Sequence changes in a minibinder against leucine-responsive regulatory protein

The target is the leucine-responsive regulatory protein of Jannaschia rubra.

Target sequence: MLDDIDRRILRRWQADPDMTAADLAAAIGLPAATVARRIERLREAGVLRGVHSVIDWTALGYAVEVSLRVQLDKTAPRAFDTFMAAARKVPEVTEMQTFLGRVDLRLTVIARDMAHWQSLYRDAILTLPHIAEIEALMHVATVKTDQTLPI

Starting binder sequence: SSPLEERARLFDLAIAEFDAWVAAGSGRPRTVEFVAPVSTIVAEFIPDPDDPDGHWLYFRLRFGPDDDDQ

Modelled complex:
Amino acid sequence: MLDDIDRRILRRWQADPDMTAADLAAAIGLPAATVARRIERLREAGVLRGVHSVIDWTALGYAVEVSLRVQLDKTAPRAFDTFMAAARKVPEVTEMQTFLGRVDLRLTVIARDMAHWQSLYRDAILTLPHIAEIEALMHVATVKTDQTLPI
Amino acid sequence: SSPLEERARLFDLAIAEFDAWVAAGSGRPRTVEFVAPVSTIVAEFIPDPDDPDGHWLYFRLRFGPDDDDQ
Repeated sequence: MLDDIDRRILRRWQADPDMTAADLAAAIGLPAATVARRIERLREAGVLRGVHSVIDWTALGYAVEVSLRVQLDKTAPRAFDTFMAAARKVPEVTEMQTFLGRVDLRLTVIARDMAHWQSLYRDAILTLPHIAEIEALMHVATVKTDQTLPI
Repeated sequence: SSPLEERARLFDLAIAEFDAWVAAGSGRPRTVEFVAPVSTIVAEFIPDPDDPDGHWLYFRLRFGPDDDDQ
């Protein structure tokens, strides 16, 4: 599906998303129209899924981040669907993933301060349906975050 | 009575202990455990080694089998 030209475009563009098609074309040695057409094909194929800003939520006043590890009571056939539907309604939950293994779901939760976290956990998280076990792990530090793919 | 009311009560107990630990100066790690008929909470209060005013709070809650649902 991807050829060498596509990979060269994506490699440069992920490193500097502000590059125009003309900038990329100059870096690769191709006409700008060719590069623009390649980019459009990548979008249409779903390879290039979008561009978005990355915003530091601590700068917006969210001083607390918590990782939740959830195990559900799976005696009900719809435990996952019911839990996920309810959890999606909590705005402070910024990420939710399902797993195969001991942990069924992981959620990322942000809060303004410890008081907000405590009320959120008590009133919005512990009330979610079908929880069998839940751990709340306070985030300490990010050791590595590399948003460039190794291509 | 409900498992949700029990969960809230155990959480409130753990938070009360956390508030007391903070008020006492939060100088040493502390672990608390509260056990109820179908639920358990374990909480750990940990001073932040990099922030003298900071602290870490870990919770683990386990809910036992819900025989009363049937």

All structures and binding outcomes here are computed predictions, not measurements.

The first mutant makes the changes I15Q and W56K in the starting binder, which serves as the template. I15, on helix 1, touches target Q118, and W56, on strand 3, touches target V140. For this binder, the pair is predicted to hinder binding. The mutant cannot be placed reliably on the target; lost nonpolar contact at either site may be responsible.

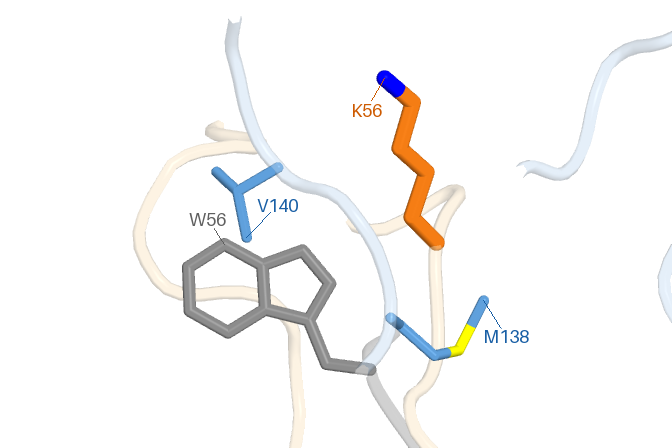
W56K overlaid on the template pose near target M138 and V140, with the old side chain gray, the new one orange and target residues blue. Dashes in these pictures mark polar contacts in a single prediction; the description keeps to bonds found in a majority of the models.

The next changes are F11D and Y58Q. Binder F11, on helix 1, lies against target Q118, Y121, R122 and L126, while Y58, on strand 3, hydrogen-bonds to target E135 and touches L137. The modelled hold on the target is looser, and the binding position is uncertain. Trading aromatic rings for smaller polar groups probably removes useful packing surface.

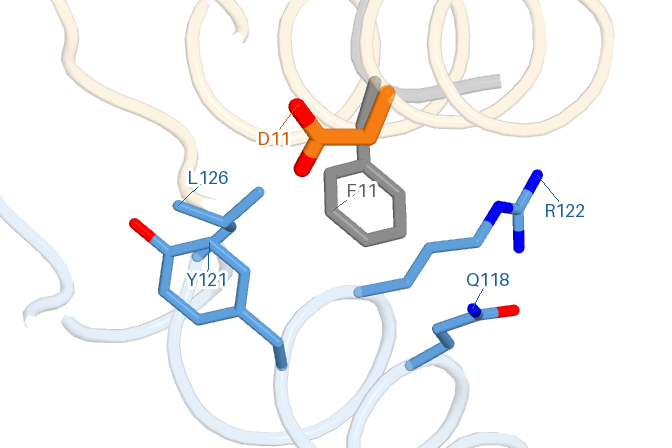
F11D overlaid on the template pose, with target Q118, Y121, R122 and L126.

A8E is combined with F59R. Binder A8, on helix 1, only grazes target R122; F59, on strand 3, contacts target Y121 and A136 and pairs with the A136 backbone. The resulting binder is expected to grip less firmly than the template. No dependable arrangement emerges, although placing a charge where a nonpolar ring sat could be costly.

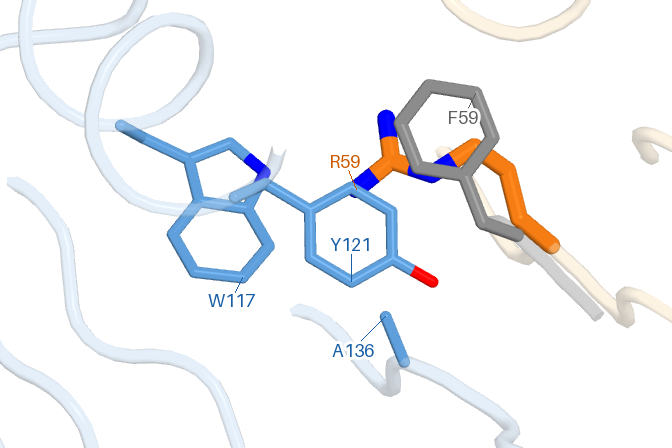
F59R with target W117, Y121 and A136.

F63A shortens a strand 3 residue that touches target I131 and forms a backbone hydrogen bond with target A132. Following this change, the computed complex is far more stable, and the mutant becomes the template. A63 keeps the backbone bond but loses the I131 contact. Binder R7, on helix 1, gains a hydrogen bond to the target L128 backbone, and binder L61 loses contact with target Y121. A small side chain may let the paired strands settle together more easily.

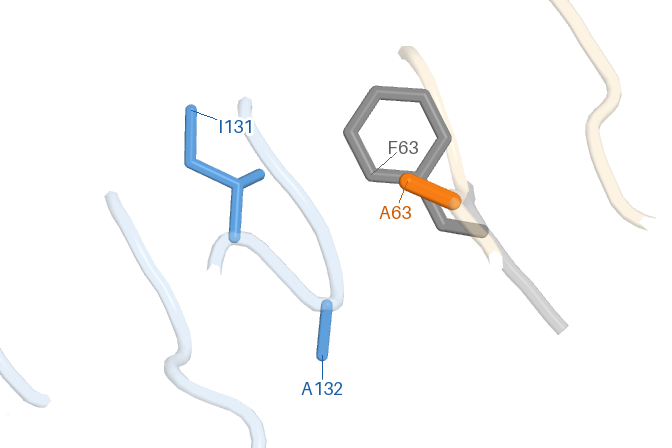
F63A with target I131 and A132.

On this template, F59Y adds a hydroxyl to the ring beside target Y121 and A136, and A63F restores the ring at the residue paired with target A132. Together they are predicted to hinder binding severely. Y59 hydrogen-bonds to target W117, and F63 contacts target L126, I131, A132 and I134. However, binder R7 loses its bond to target L128, and binder L57 leaves target M114. The added bulk may gain local contact at the expense of the overall fit.

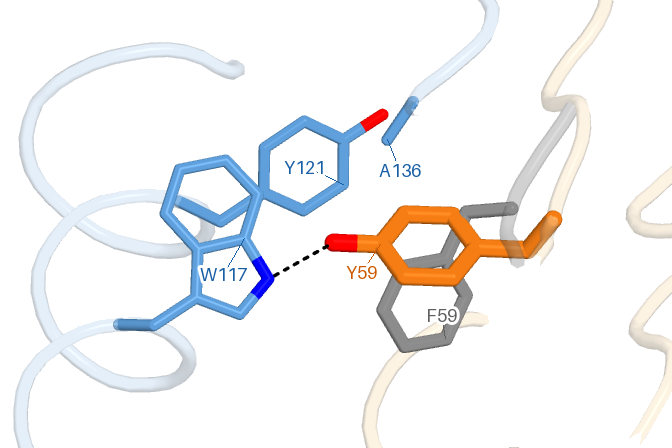
F59Y with target W117, Y121 and A136.

Another mutant carries I15K and R60N. Binder I15 rests on target Q118, and R60, on strand 3, touches target E135 and forms a salt bridge with E133. The predicted hold is much looser. With no trustworthy model of the contacts, both the loss of charge pairing and the new charge on the helix remain plausible causes.

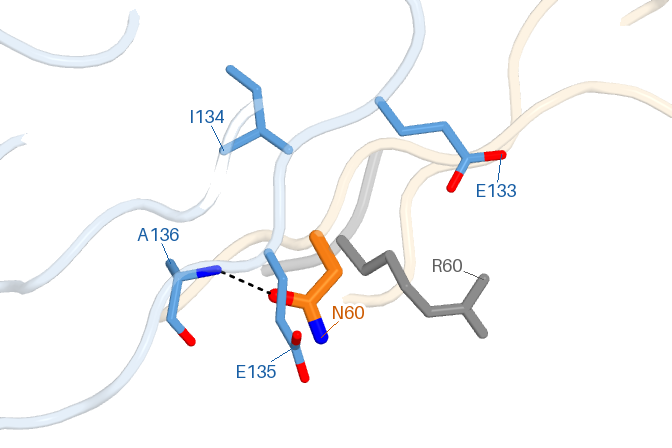
R60N with target E133, I134, E135 and A136.

F59Y is then made alone, at the ring contacting target Y121 and A136. It yields a binder expected to grip about as firmly as the template, which is retained. Y59 keeps those contacts and hydrogen-bonds to target Q118, while binder R7 loses its bond to target L128. Since the hydroxyl is tolerated, the earlier penalty for F59Y with A63F points to the ring at position 63.

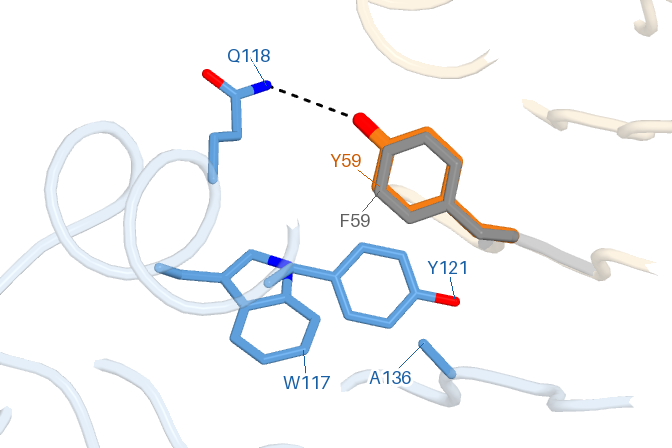
F59Y with target W117, Q118, Y121 and A136.

F59Y is next paired with L61Q. Binder F59 sits against target Y121 and A136; L61, further along strand 3, touches target L126 and I134 and pairs with the I134 backbone. Following these changes, the modelled complex is more stable, and both join F63A in the template. Q61 keeps the backbone pairing and hydrogen-bonds to target Y121, and Y59 adds contact with target M138. On helix 1, L4 and R7 now lie against target L126, though R7 loses its hydrogen bonds to the target backbone. Because F59Y alone is neutral, the gain probably comes from glutamine supplying a polar partner for Y121, possibly with help from Y59.

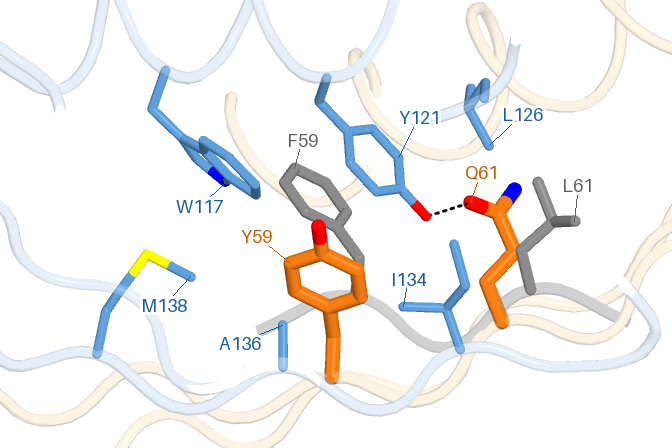
F59Y and L61Q with target W117, Y121, L126, I134, A136 and M138.

L4Y and R7E alter helix 1, where L4 touches target L126 and T127 and R7 touches L126. For this binder, the pair is predicted to impair binding greatly. Both new residues keep those partners, but binder R60 loses its salt bridge to target E133, and binder R62 also loses contact with E133. The larger ring or the charge reversal may disturb the strand indirectly.

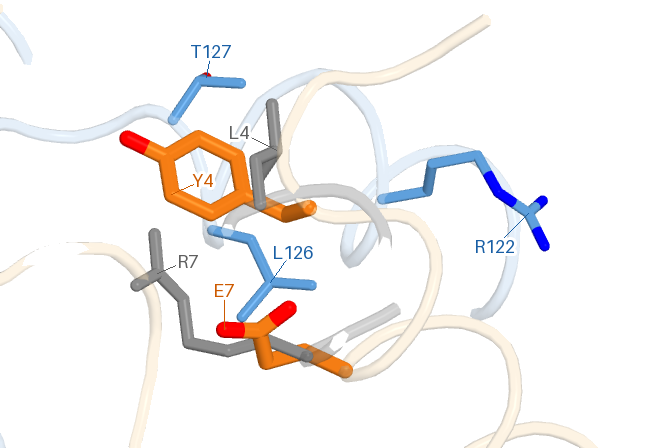
L4Y and R7E with target R122, L126 and T127.

The changes G54A and D66G follow. Binder G54, on strand 3, lightly brushes target H139, V140 and A141, whereas loop residue D66 has no lasting target contact. The computed hold is looser. Neither new residue engages the target steadily. Hydrogen bonds from binder D48 to target H139 and from binder D53 to target T142 disappear, as does the contact of binder F18 with target V140, suggesting a rearrangement at this end of the interface.

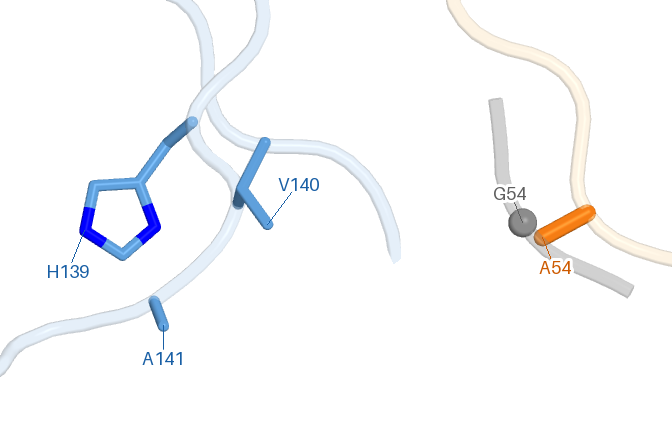
G54A with target H139, V140 and A141.

A8D accompanies Q61N. In the template, A8 now contacts target R122, and Q61 bonds to target Y121 and the I134 backbone. The mutant is predicted to grip far less firmly. D8 forms a salt bridge with R122, but N61 loses the glutamine's hydrogen bonds and only skims target E133 and I134. Weaker strand pairing may outweigh the new charge pair, although the changes are not separated.

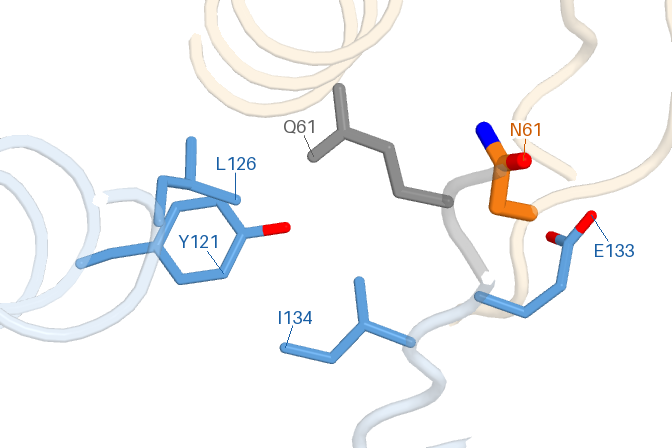
Q61N with target Y121, L126, E133 and I134.

Q61N is also combined with A63F, replacing the binder residues that bond to target Y121 and I134 and to target A132, respectively. Afterwards, the predicted complex is much less stable. Here N61 retains the hydrogen bonds, and F63 lies against target L126, I131 and I134, but distant contacts with target H139 and V140 are lost. This again fits the idea that bulk at position 63 unsettles the strand, though the shorter amide may contribute.

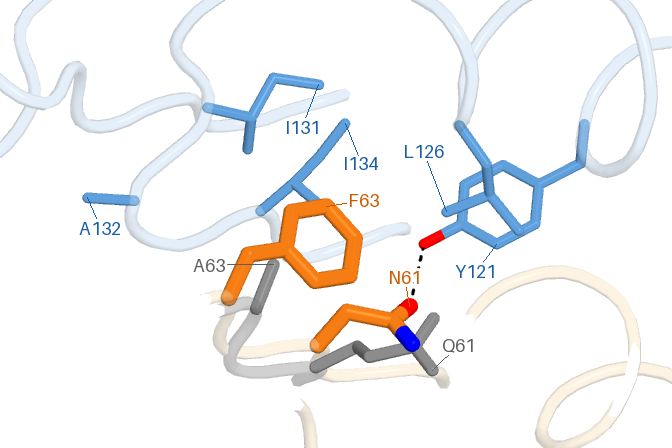
Q61N and A63F with target Y121, L126, I131, A132 and I134.

R7Y and Y59V replace a helix residue touching target L126 and the strand residue touching target Y121, A136 and M138. In the model, they hinder binding strongly. The binder shifts: Y7 reaches the target I134 backbone, V59 keeps the A136 backbone bond and M138 contact but loses Y121, and binder L4 leaves target L126 and T127. Removing a ring from the strand and adding one to the helix may favor a poorer seating.

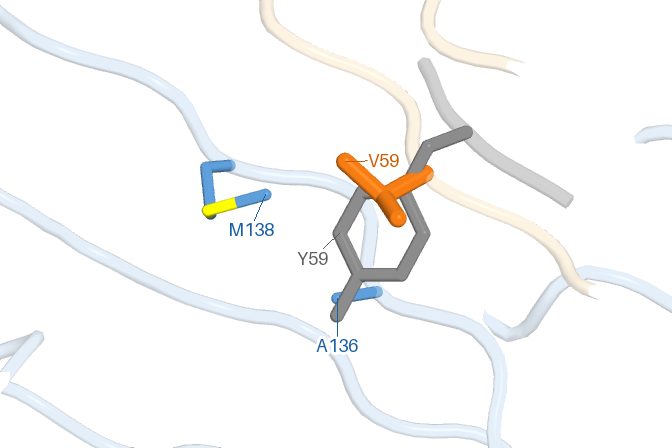
Y59V with target A136 and M138, the template overlaid on the new pose.

G54A is now made alone, at the glycine that brushes target H139, V140 and A141. The expected hold is looser. A54 makes no steady contact, and binder F18, D48 and D53 lose the same interactions as when D66G is also present. An added methyl group thus suffices, probably because this site needs the small size or backbone freedom of glycine.

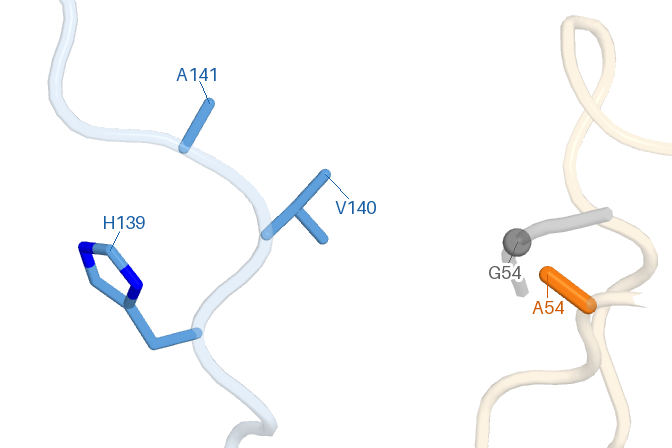
G54A with target H139, V140 and A141.

W56Q replaces a binder ring that now spans target L137, M138 and H139. It yields a binder predicted to grip less firmly than the template. Q56 makes only marginal contact with M138 and H139. A narrow polar side chain apparently cannot cover this stretch of target strand as tryptophan does, consistent with the earlier mutant containing W56K.

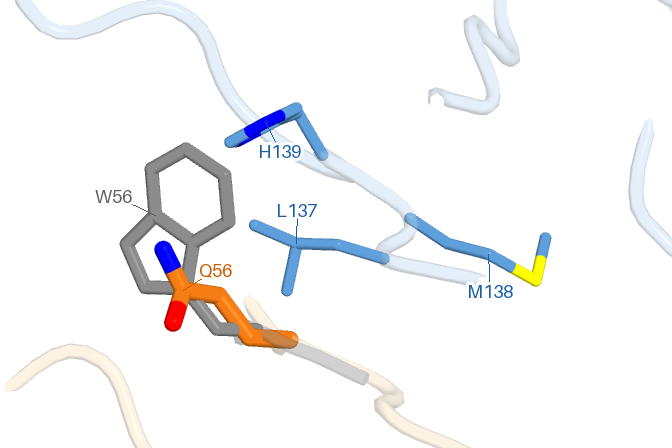
W56Q with target L137, M138 and H139.

D48Q and Y58N change a loop residue hydrogen-bonded to target H139 and a strand residue hydrogen-bonded to target E135. Following them, the modelled complex is far less stable. Q48 has no persistent target contact, and N58 trades E135 for target L137 and the M138 backbone. Binder D53 also loses its bonds to target T142, so release of the loop may explain part of the decline.

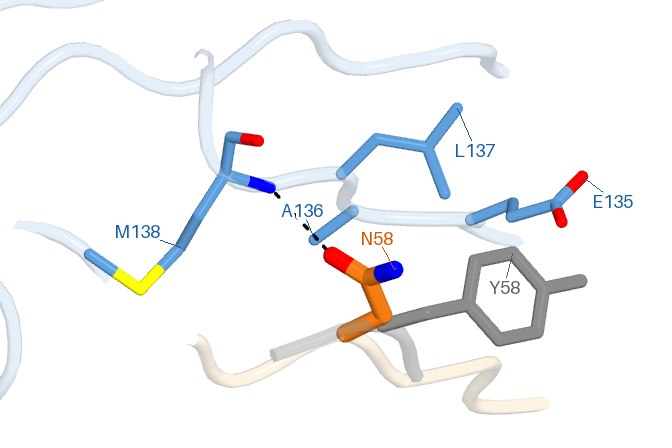
Y58N with target E135, A136, L137 and M138.

D66S changes a binder loop residue with no stable partner on the target. It is predicted to hinder binding. S66 grazes target H130, and binder R62 gains a salt bridge with target E133. These contacts do not explain the result.

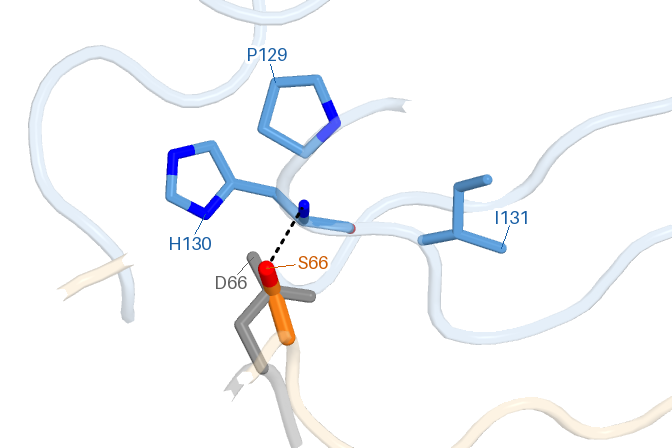
D66S with target P129, H130 and I131.

F11I is paired with D48Q. In the template, F11 contacts target Q118 and Y121, and D48 bonds to and rests against target H139. The predicted effect is a looser hold. I11 retains only Y121, Q48 keeps the hydrogen bond without the packing, and binder R7 leaves target L126. Reduced contact at either changed site could be responsible.

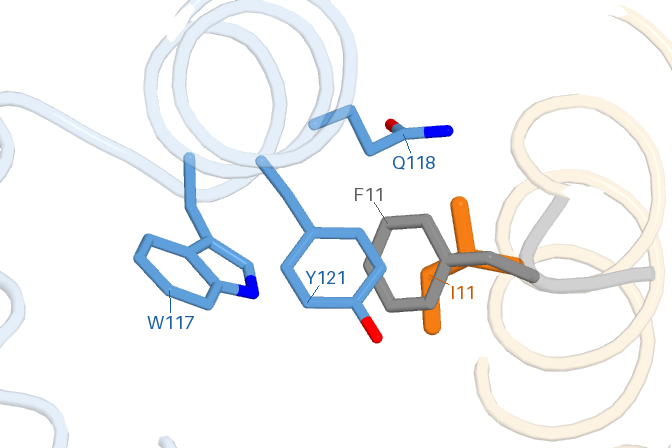
F11I with target W117, Q118 and Y121.

F11W and Y59R alter binder rings that both touch target Y121, with F11 also meeting target Q118 and Y59 meeting target A136 and M138. The mutant is expected to grip far less firmly than the template, and its placement is unresolved. As with F59R, arginine may suit this site poorly, but crowding by tryptophan cannot be excluded.

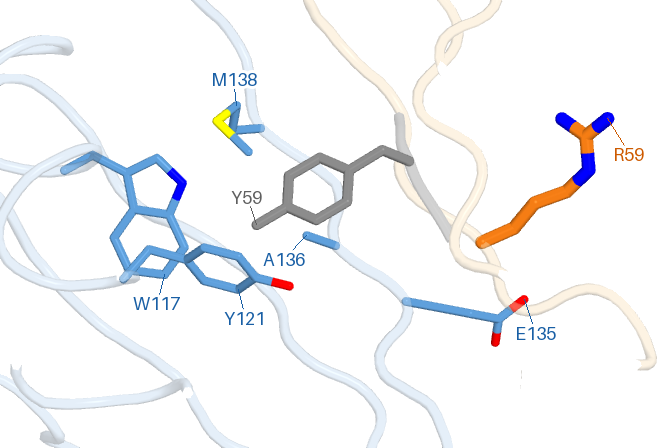
Y59R overlaid on the template pose, with target W117, Y121, E135, A136 and M138.

The best design carries F59Y, L61Q and F63A. Its interface is modelled with confidence, and it is predicted to bind far better than the starting binder.

Final binder sequence: SSPLEERARLFDLAIAEFDAWVAAGSGRPRTVEFVAPVSTIVAEFIPDPDDPDGHWLYYRQRAGPDDDDQ

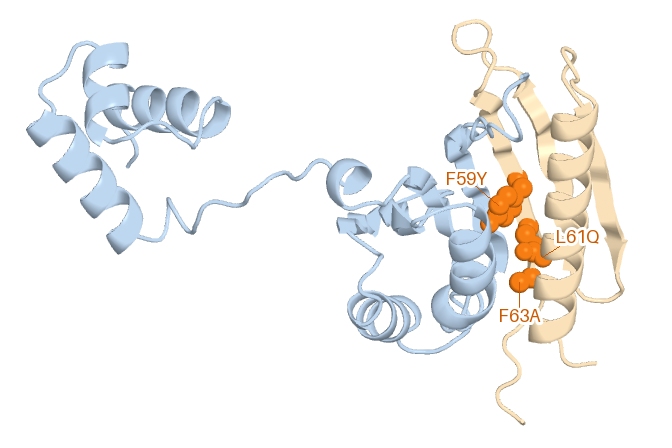
The final complex, with the target pale blue, the binder pale orange and the side chains changed by F59Y, L61Q and F63A as orange spheres.

The predictions favor a binder whose strand 3 pairs, backbone to backbone, along target A132 to V140, while helix 1 covers target Q118, Y121, R122 and L126. The clearest side-chain preferences are a small alanine at binder position 63 and a glutamine at 61 that can hydrogen-bond to target Y121. Binder position 59 suits an aromatic ring, either phenylalanine or tyrosine, position 56 a broad tryptophan, and position 54 glycine. Aspartate is preferred to serine at 66, for unclear reasons.

Evidence from paired changes, which is less specific, supports keeping binder L4, R7, F11 and I15 against the target's helix and adjoining loop, Y58 and R60 beside acidic target E135 and E133, and D48 at target H139. The predictions disfavor bulk at binder position 63 and mutants that shorten Q61 or put charges at 11, 15, 56 or 59. An added contact is a poor guide by itself, since several mutants gain a salt bridge or hydrogen bond while their predicted binding weakens.